# Nanobody variants against an HPr family phosphocarrier protein

The surface covered by the binder runs from the target's N-terminal strand across to its C-terminal helix, taking in part of a second strand and the nearby loops. It mixes aliphatic side chains and prolines with charged and polar groups. The target is an HPr family phosphocarrier protein from Eubacteriales, and the binder is a 115-residue nanobody (VHH).

Target sequence: MIKVPVNFKRTEDAVEFVKIANEYPFQMDLASGSRIVDAKSLLGTIAISQAEGLSLRIYSNPSPSTEQLLNAMQNYL

Starting binder sequence: QLQLVESGGGLVQAGGSMRLSCAASRNIDLYLVGWHRQAPGKQRELVAKIIFSLPVYADSVKGRFTISRDNTKNTVYLQMNSLKVEDTAVYYCAARDMVTDDEYWGQGTQVTVSS

Modelled complex:
């Protein structure tokens, strides 16, 4: 599992983030403390988007595909 | 524990260039490594970070600074070009283990840009 800090400047950023997340086969969650939502869920991502200490959890080992995903999400890292 | 040692700081004229190095005491392949800086009387701010091979920059340094890593040497570099007086600060290397979330900091290196 890979954990990466993320942040959204605006709630609208969630739309593009979720779109990118859905282009990859990895299971992924967004987490803030005990709050966890599916990173592929638009409503879930909006709900957690302004939480403090937000992190992306990628349930995979590091690979070229996880690097591609993180590169696509660079605006939110 | 991971130890980080910064080097390469010093005095440079505005418009000049400088390269900082951050040597890690062990393998850092699975670490998010970044450079932060703190000017007198200001809060510490992120300058640049590198996630695997992906660099991310603060807006104030885009196009002037380049972060890179050499995993064979467990070292991360910050190439600083077109330096400005406002770049004067103590520069800190920081590494976050992407598996455990443990965070480690170096002692810092002073960069002074004179007009």
């Amino acid at each position: 599992m890979i954990k990466v800090p993320v942040n959204f400047k605006r709630t609208e950023d969630a739309v593009e983030f979720v779109k990118i997340a859905n282009e990859y086969p990895f299971q992924m969650d967004l987490a803030s403390g005990s709050r966890i939502v599916d990173a592929k869920s638009l409503l879930g991502t909006i709900a957690i988007s302004q939480a403090e200490g937000l992190s992306l959890r990628i349930y995979s080992n590091p690979s070229p595909s996880t690097e591609q995903l993180l590169n696509a999400m660079q605006n939110y890292l | 524990q991971l130890q980080l040692v910064e080097s390469g700081g010093g005095l440079v004229q505005a418009g000049g260039s400088m390269r900082l190095s951050c040597a890690a005491s062990r393998n850092i392949d699975l670490y998010l490594v970044g450079w932060h800086r703190q000017a007198p009387g200001k809060q510490r701010e992120l300058v640049a970070k590198i996630i695997f091979s992906l660099p991310v920059y603060a807006d104030s340094v885009k196009g002037r600074f380049t972060i890179s890593r050499d995993n064979t040497k467990n070292t991360v570099y910050l190439q600083m070009n077109s330096l400005k007086v406002e770049d004067t600060a103590v520069y800190y290397c920081a590494a976050r283990d992407m598996v455990t979330d443990d965070e480690y900091w170096g002692q810092g290196t002073q960069v002074t840009v004179s007009s």

Nothing here is measured: structures and binding outcomes alike are computed. Numbering is sequential along each chain and follows no antibody scheme. Every mutation is in the binder, and each round is compared with the parent sequence, the best design up to that point.

## Round 1: M98→K/D101→T

With M98→K/D101→T logged, predicted affinity for the target worsens. Both mutations lie in CDR3, where they add a positive charge and remove a negative one. Neither the starting design nor this variant can be placed reliably on the target, so there are no contacts to compare, and the two effects cannot be separated. The starting design remains the parent sequence.

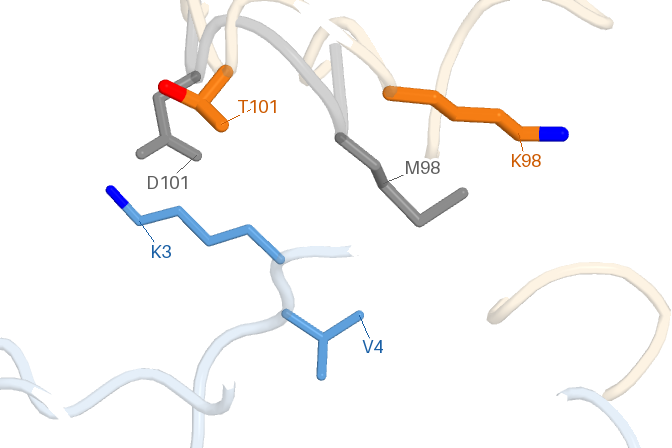
M98→K/D101→T with target K3 and V4, showing old side chains in gray, new ones in orange and target residues in blue. Throughout, dashed lines are the polar contacts of just the one model drawn; the discussion ignores those that don't recur across predictions.

## Round 2: M98→D

The computed binding verdict on M98→D is worse. A flexible, hydrophobic CDR3 side chain becomes a short acid. Aspartate is costly to bury without a polar partner, but the binder's placement is too uncertain to say whether that matters here. M98 stays.

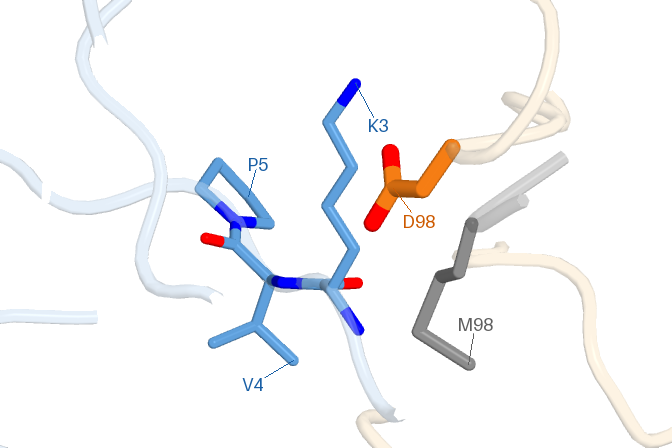
M98→D with target K3, V4 and P5, the old binder laid onto the new pose.

## Round 3: S53→T

The outcome of S53→T is a predicted loss of binding. Threonine keeps the hydroxyl at this CDR2 position and adds a methyl branch close to the backbone, which can restrict a loop's shape. No dependable complex is available to test that explanation, and the mutation is dropped.

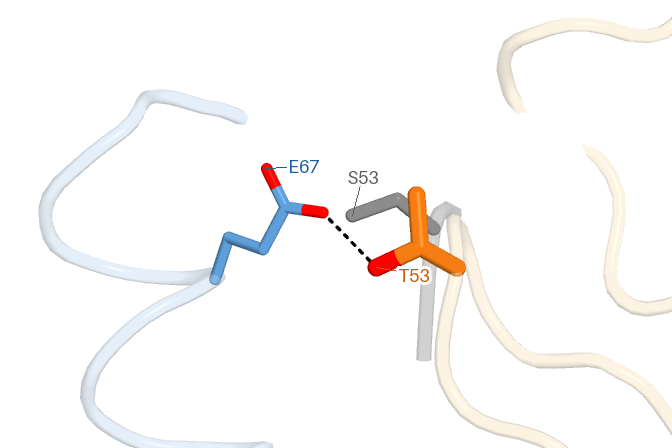
S53→T shown with target E67.

## Round 4: V56→Y

For V56→Y, the modelled binding call is weaker than the parent sequence. A compact aliphatic residue in CDR2 gives way to a large aromatic ring bearing a hydroxyl. The extra bulk may be unwelcome, though the binding geometry is unresolved both before and after. V56 is retained.

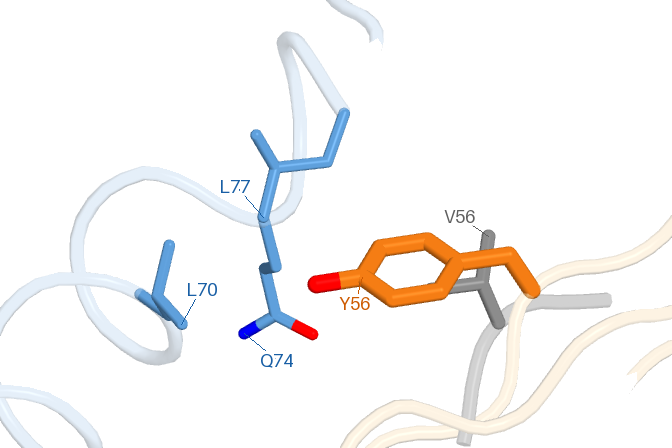
V56→Y shown with target L70, Q74 and L77.

## Round 5: R96→V

With the parent sequence as the baseline, R96→V lowers predicted affinity. CDR3 loses both a positive charge and a long side chain whose carbon stem can pack against nonpolar groups. Without a settled pose, it is unclear which matters more. R96 stays.

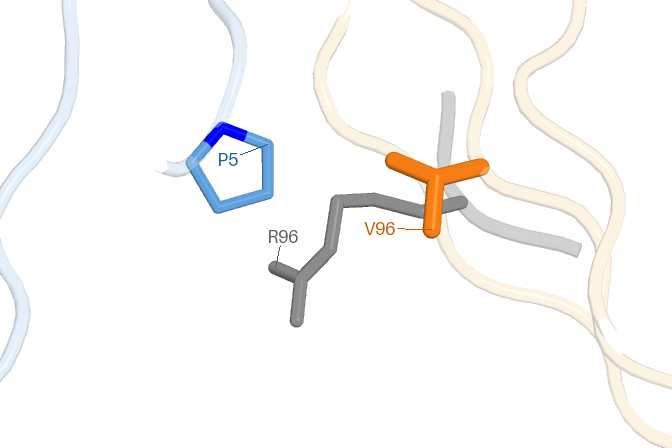
R96→V shown with target P5.

## Round 6: M98→L

M98→L makes predicted binding weaker. Leucine preserves the hydrophobic character of this CDR3 residue but is branched and shorter, so methionine's shape or flexibility may count as well. The interface is still undefined, and leucine is not carried forward.

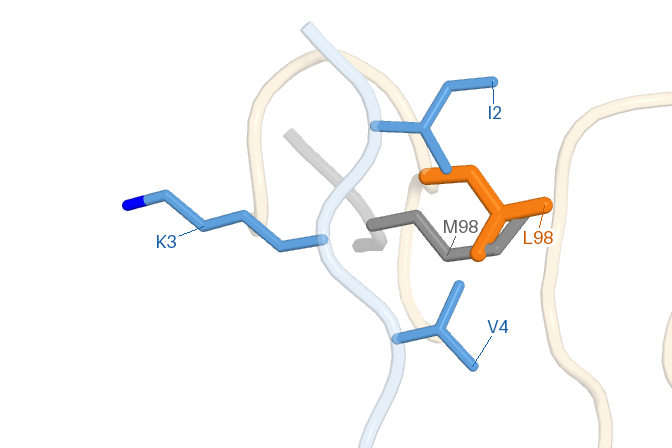
M98→L shown with target I2, K3 and V4.

## Round 7: V56→Y/D101→Q

With V56→Y/D101→Q logged, computed affinity falls. The CDR2 tyrosine now comes with a neutral amide in place of a CDR3 acid, and the binder again has no reliable placement. Tyrosine is already unfavorable alone, so this shows only that Q101 does not make up for it. Both are dropped.

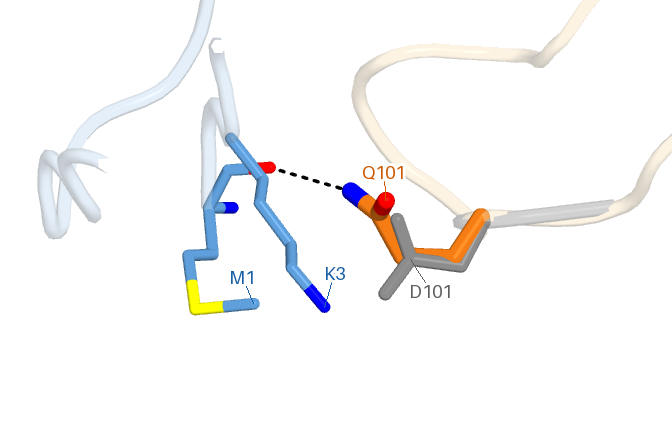
D101→Q with target M1 and K3, the old binder laid onto the new pose.

## Round 8: S53→G

The verdict on S53→G is poorer predicted binding. Glycine removes the hydroxyl and loosens the CDR2 backbone. Since threonine also loses, a small, unbranched polar side chain may suit this position, although no trustworthy contacts are available to confirm it. S53 stays.

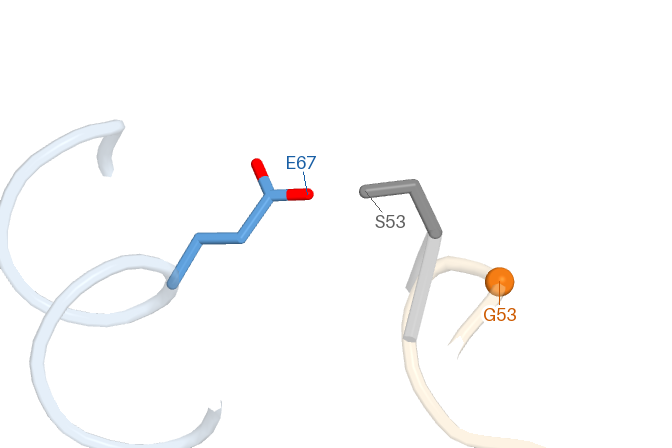
S53→G shown with target E67.

## Round 9: F52→V

The outcome of F52→V is a computed loss of binding. An aromatic ring in CDR2 becomes a much shorter aliphatic group. Neither version settles convincingly on the target, so contacts offer no explanation. The parent sequence is still the starting design.

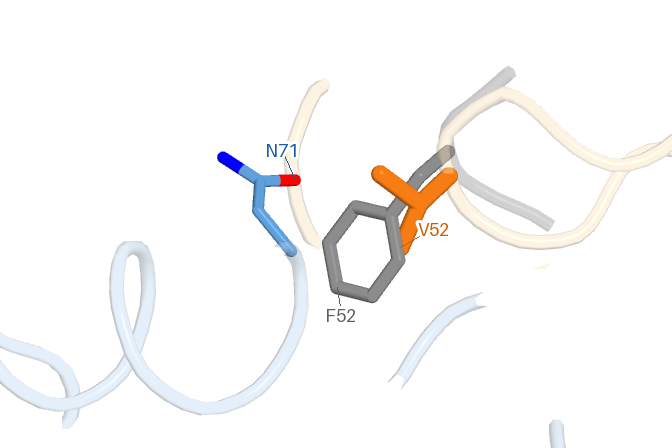
F52→V with target N71, the old binder laid onto the new pose.

## Round 10: F52→L

For F52→L, the predicted binding call is greatly improved over the parent sequence. Where the phenylalanine version has no dependable placement, this variant takes a well-defined pose. Binder L52 rests against target P62 in a loop and against E67 and L70 on the helix.

The likely reason is fit. Leucine reaches farther than valine but lacks phenylalanine's broad, rigid ring, which may let it nestle between the proline, the leucine and the carbon stem of the glutamate. F52→L enters the parent sequence.

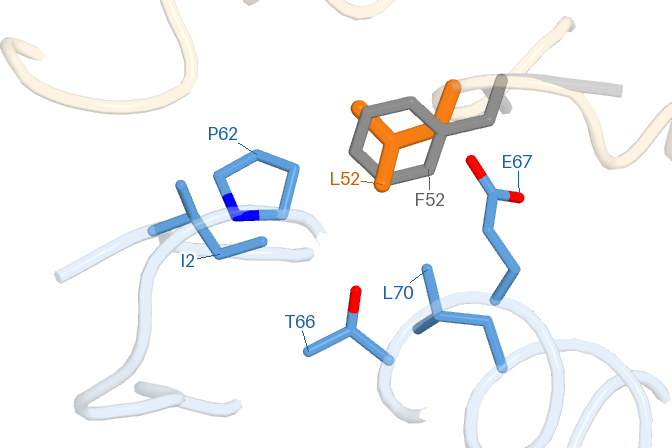
F52→L shown with target I2, P62, T66, E67 and L70.

## Round 11: D101→E

Against the new parent sequence, D101→E raises predicted affinity. In CDR3, D101 already forms a salt bridge with target K3. E101 keeps that bridge, also packs against K3, and adds a hydrogen bond to target S55. Elsewhere, binder R96 gains contact with target P5.

Glutamate carries the same charge one methylene farther out, and that reach plausibly lets it engage both strand residues. E101 is carried forward with L52.

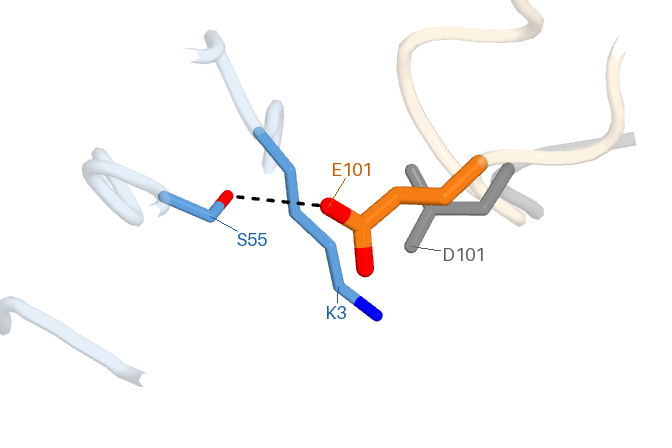
D101→E shown with target K3 and S55.

## Round 12: K49→I

K49→I makes modelled binding weaker. K49 in CDR2 only grazes target L77, and I49 has no consistent contact with the target. Other losses appear along the loop: binder I51 leaves target V4, binder L54 leaves target Q74, and the backbone hydrogen bond between binder S53 and target E67 disappears.

Lysine may therefore matter mainly by supporting the shape of CDR2. K49 stays.

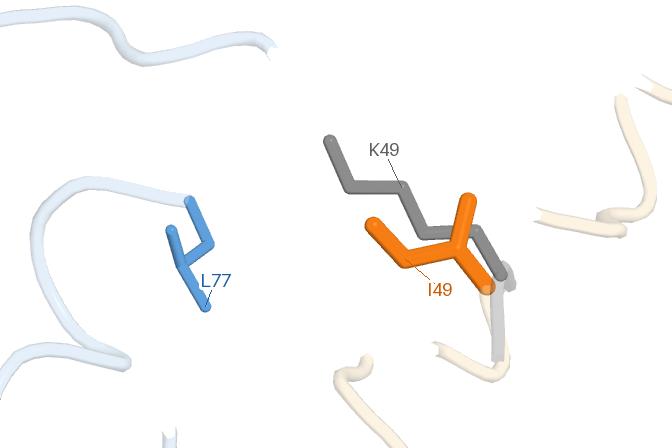
K49→I shown with target L77.

## Round 13: M98→Y

With M98→Y logged, predicted affinity drops sharply. M98 lies against target I2 and shares a backbone-to-backbone hydrogen bond with target K3. Tyrosine keeps both and also reaches target V4.

Elsewhere, however, binder L30 loses its packing against target P62, binder S53 its backbone hydrogen bond to target E67, and binder E101 its salt bridge to target K3. Accommodating the ring may shift the whole binder, so that a local gain costs contacts across the site. M98 is retained.

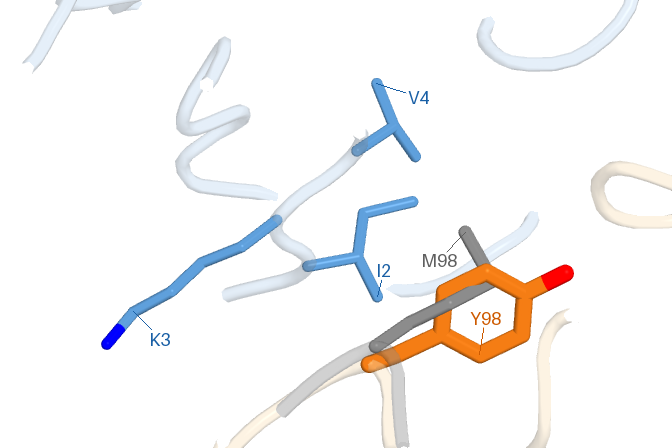
M98→Y shown with target I2, K3 and V4.

## Round 14: L52→H/E101→Q

The computed binding verdict on L52→H/E101→Q is far worse. In the parent sequence, L52 sits against target P62 and E67, while E101 packs and pairs with target K3 and hydrogen-bonds to target S55. The variant no longer has a reliable pose.

Histidine puts a polar ring at an aliphatic packing position, and glutamine removes the charge that complements the lysine. Either or both could be responsible, and neither is kept.

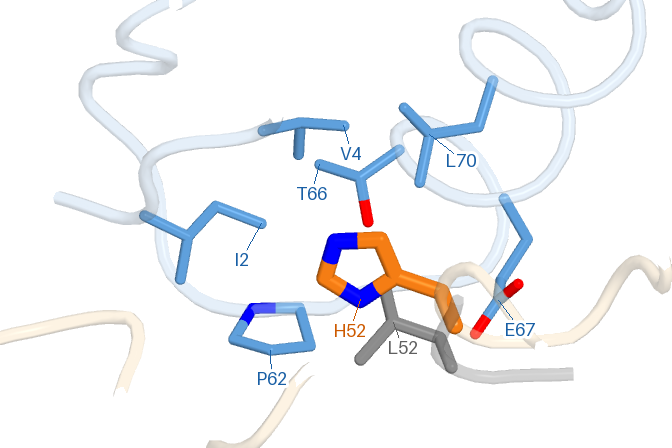
L52→H with target I2, V4, P62, T66, E67 and L70, the variant laid onto the earlier design's pose.

## Round 15: L32→Y

The outcome of L32→Y is a large predicted loss of binding. This CDR1 residue contacts target P5 as either leucine or tyrosine, so the contacts do not explain the drop. Crowding by the larger ring is only a possibility. The parent sequence is unchanged.

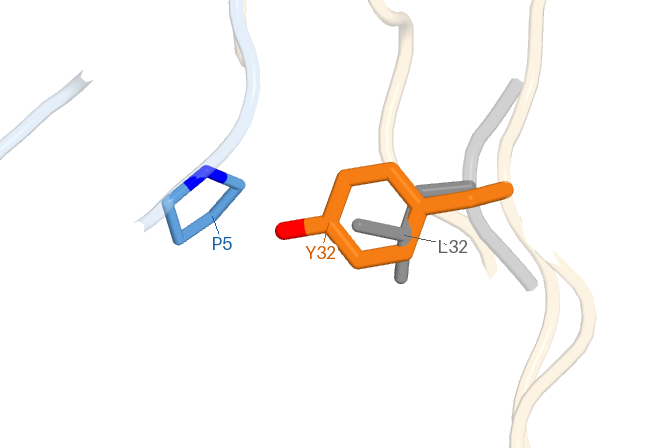
L32→Y shown with target P5.

## Round 16: I51→L

For I51→L, the modelled binding call is much weaker than the parent sequence. I51 in CDR2 spans target V4 on the strand and L77 at the C-terminus, whereas the leucine variant cannot be placed with any certainty.

The two side chains are isomers of similar hydrophobicity, which points to shape. Isoleucine's branch next to the backbone may fit this surface or steady the local conformation. I51 stays.

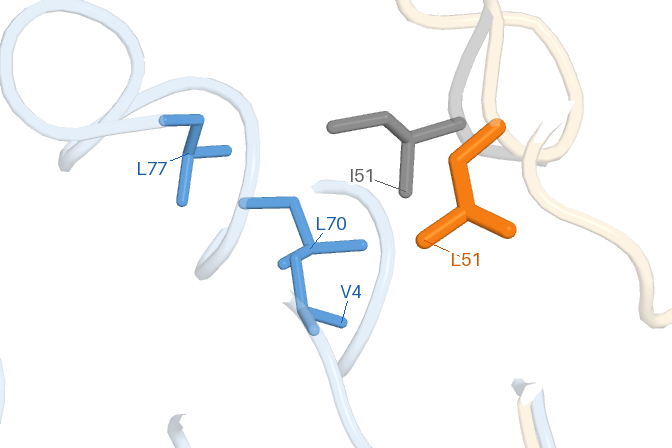
I51→L with target V4, L70 and L77, the variant laid onto the earlier design's pose.

## Round 17: L32→I/V56→I

With the parent sequence as the baseline, L32→I/V56→I raises predicted affinity. In CDR1, position 32 shifts its packing from target P5 to V4. In CDR2, V56 only brushes target L77, while the longer I56 packs against it.

Both changes plausibly tighten the fit on nonpolar residues without the bulk of tyrosine, which is unfavorable at either position. Neither is tried alone, so the gain belongs to the pair, and both are carried forward.

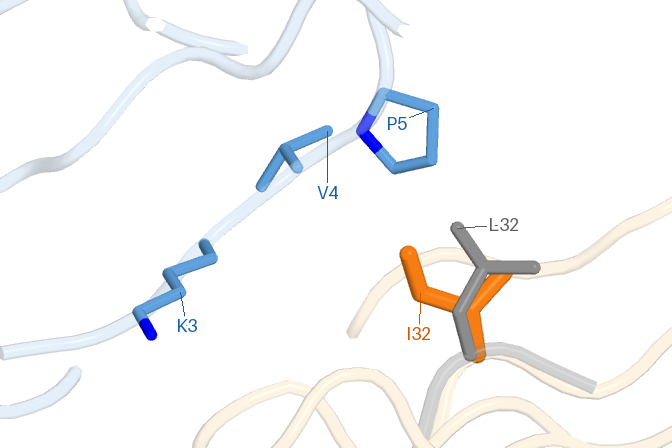
L32→I shown with target K3, V4 and P5.

## The resulting design

The best design overall carries L32→I/F52→L/V56→I/D101→E. It is predicted to bind far better than the start and has a well-defined modelled interface.

Final binder sequence: QLQLVESGGGLVQAGGSMRLSCAASRNIDLYIVGWHRQAPGKQRELVAKIILSLPIYADSVKGRFTISRDNTKNTVYLQMNSLKVEDTAVYYCAARDMVTEDEYWGQGTQVTVSS

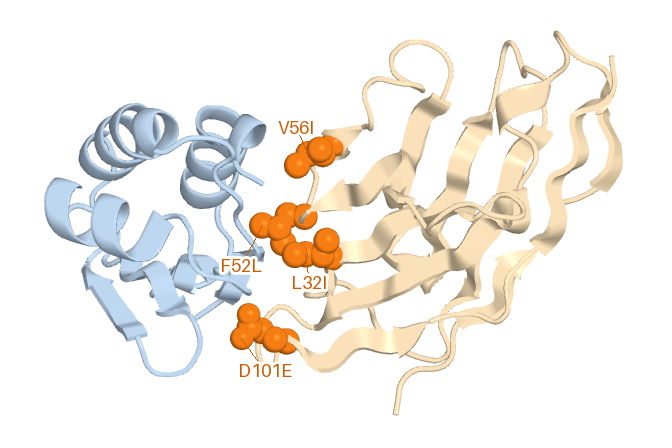
The whole final complex, with the target in pale blue, the binder in pale orange and side chains that differ from the start as orange spheres.

## What this target wants from a binder

The predictions favor closely fitted aliphatic side chains across the strand and helix. In CDR2, that means leucine at 52 against target P62 and E67, and isoleucine at 51 against target V4 and L77. Isoleucines at binder positions 32 and 56, favored as a pair, also meet V4 and L77. Around them, binder L30 covers target P62, binder L54 lies along target L70, N71 and Q74, and a small polar serine at 53 hydrogen-bonds to target E67.

Along the N-terminal strand, the models favor a CDR3 that makes backbone hydrogen bonds to target K3 through M98 and V99. A flexible methionine at 98 covers target I2, and arginine at 96 rests on target P5. Glutamate is preferred at 101, where it packs against target K3 and reaches target S55, although its earlier salt bridge is not seen in the final model.

The predictions argue against tyrosine at binder positions 32, 56 and 98, phenylalanine or valine at 52, glycine at 53, valine at 96, aspartate at 98 and isoleucine at 49. Even I51→L, M98→L and S53→T lower predicted binding, so side-chain length and branching appear to matter here alongside chemical class.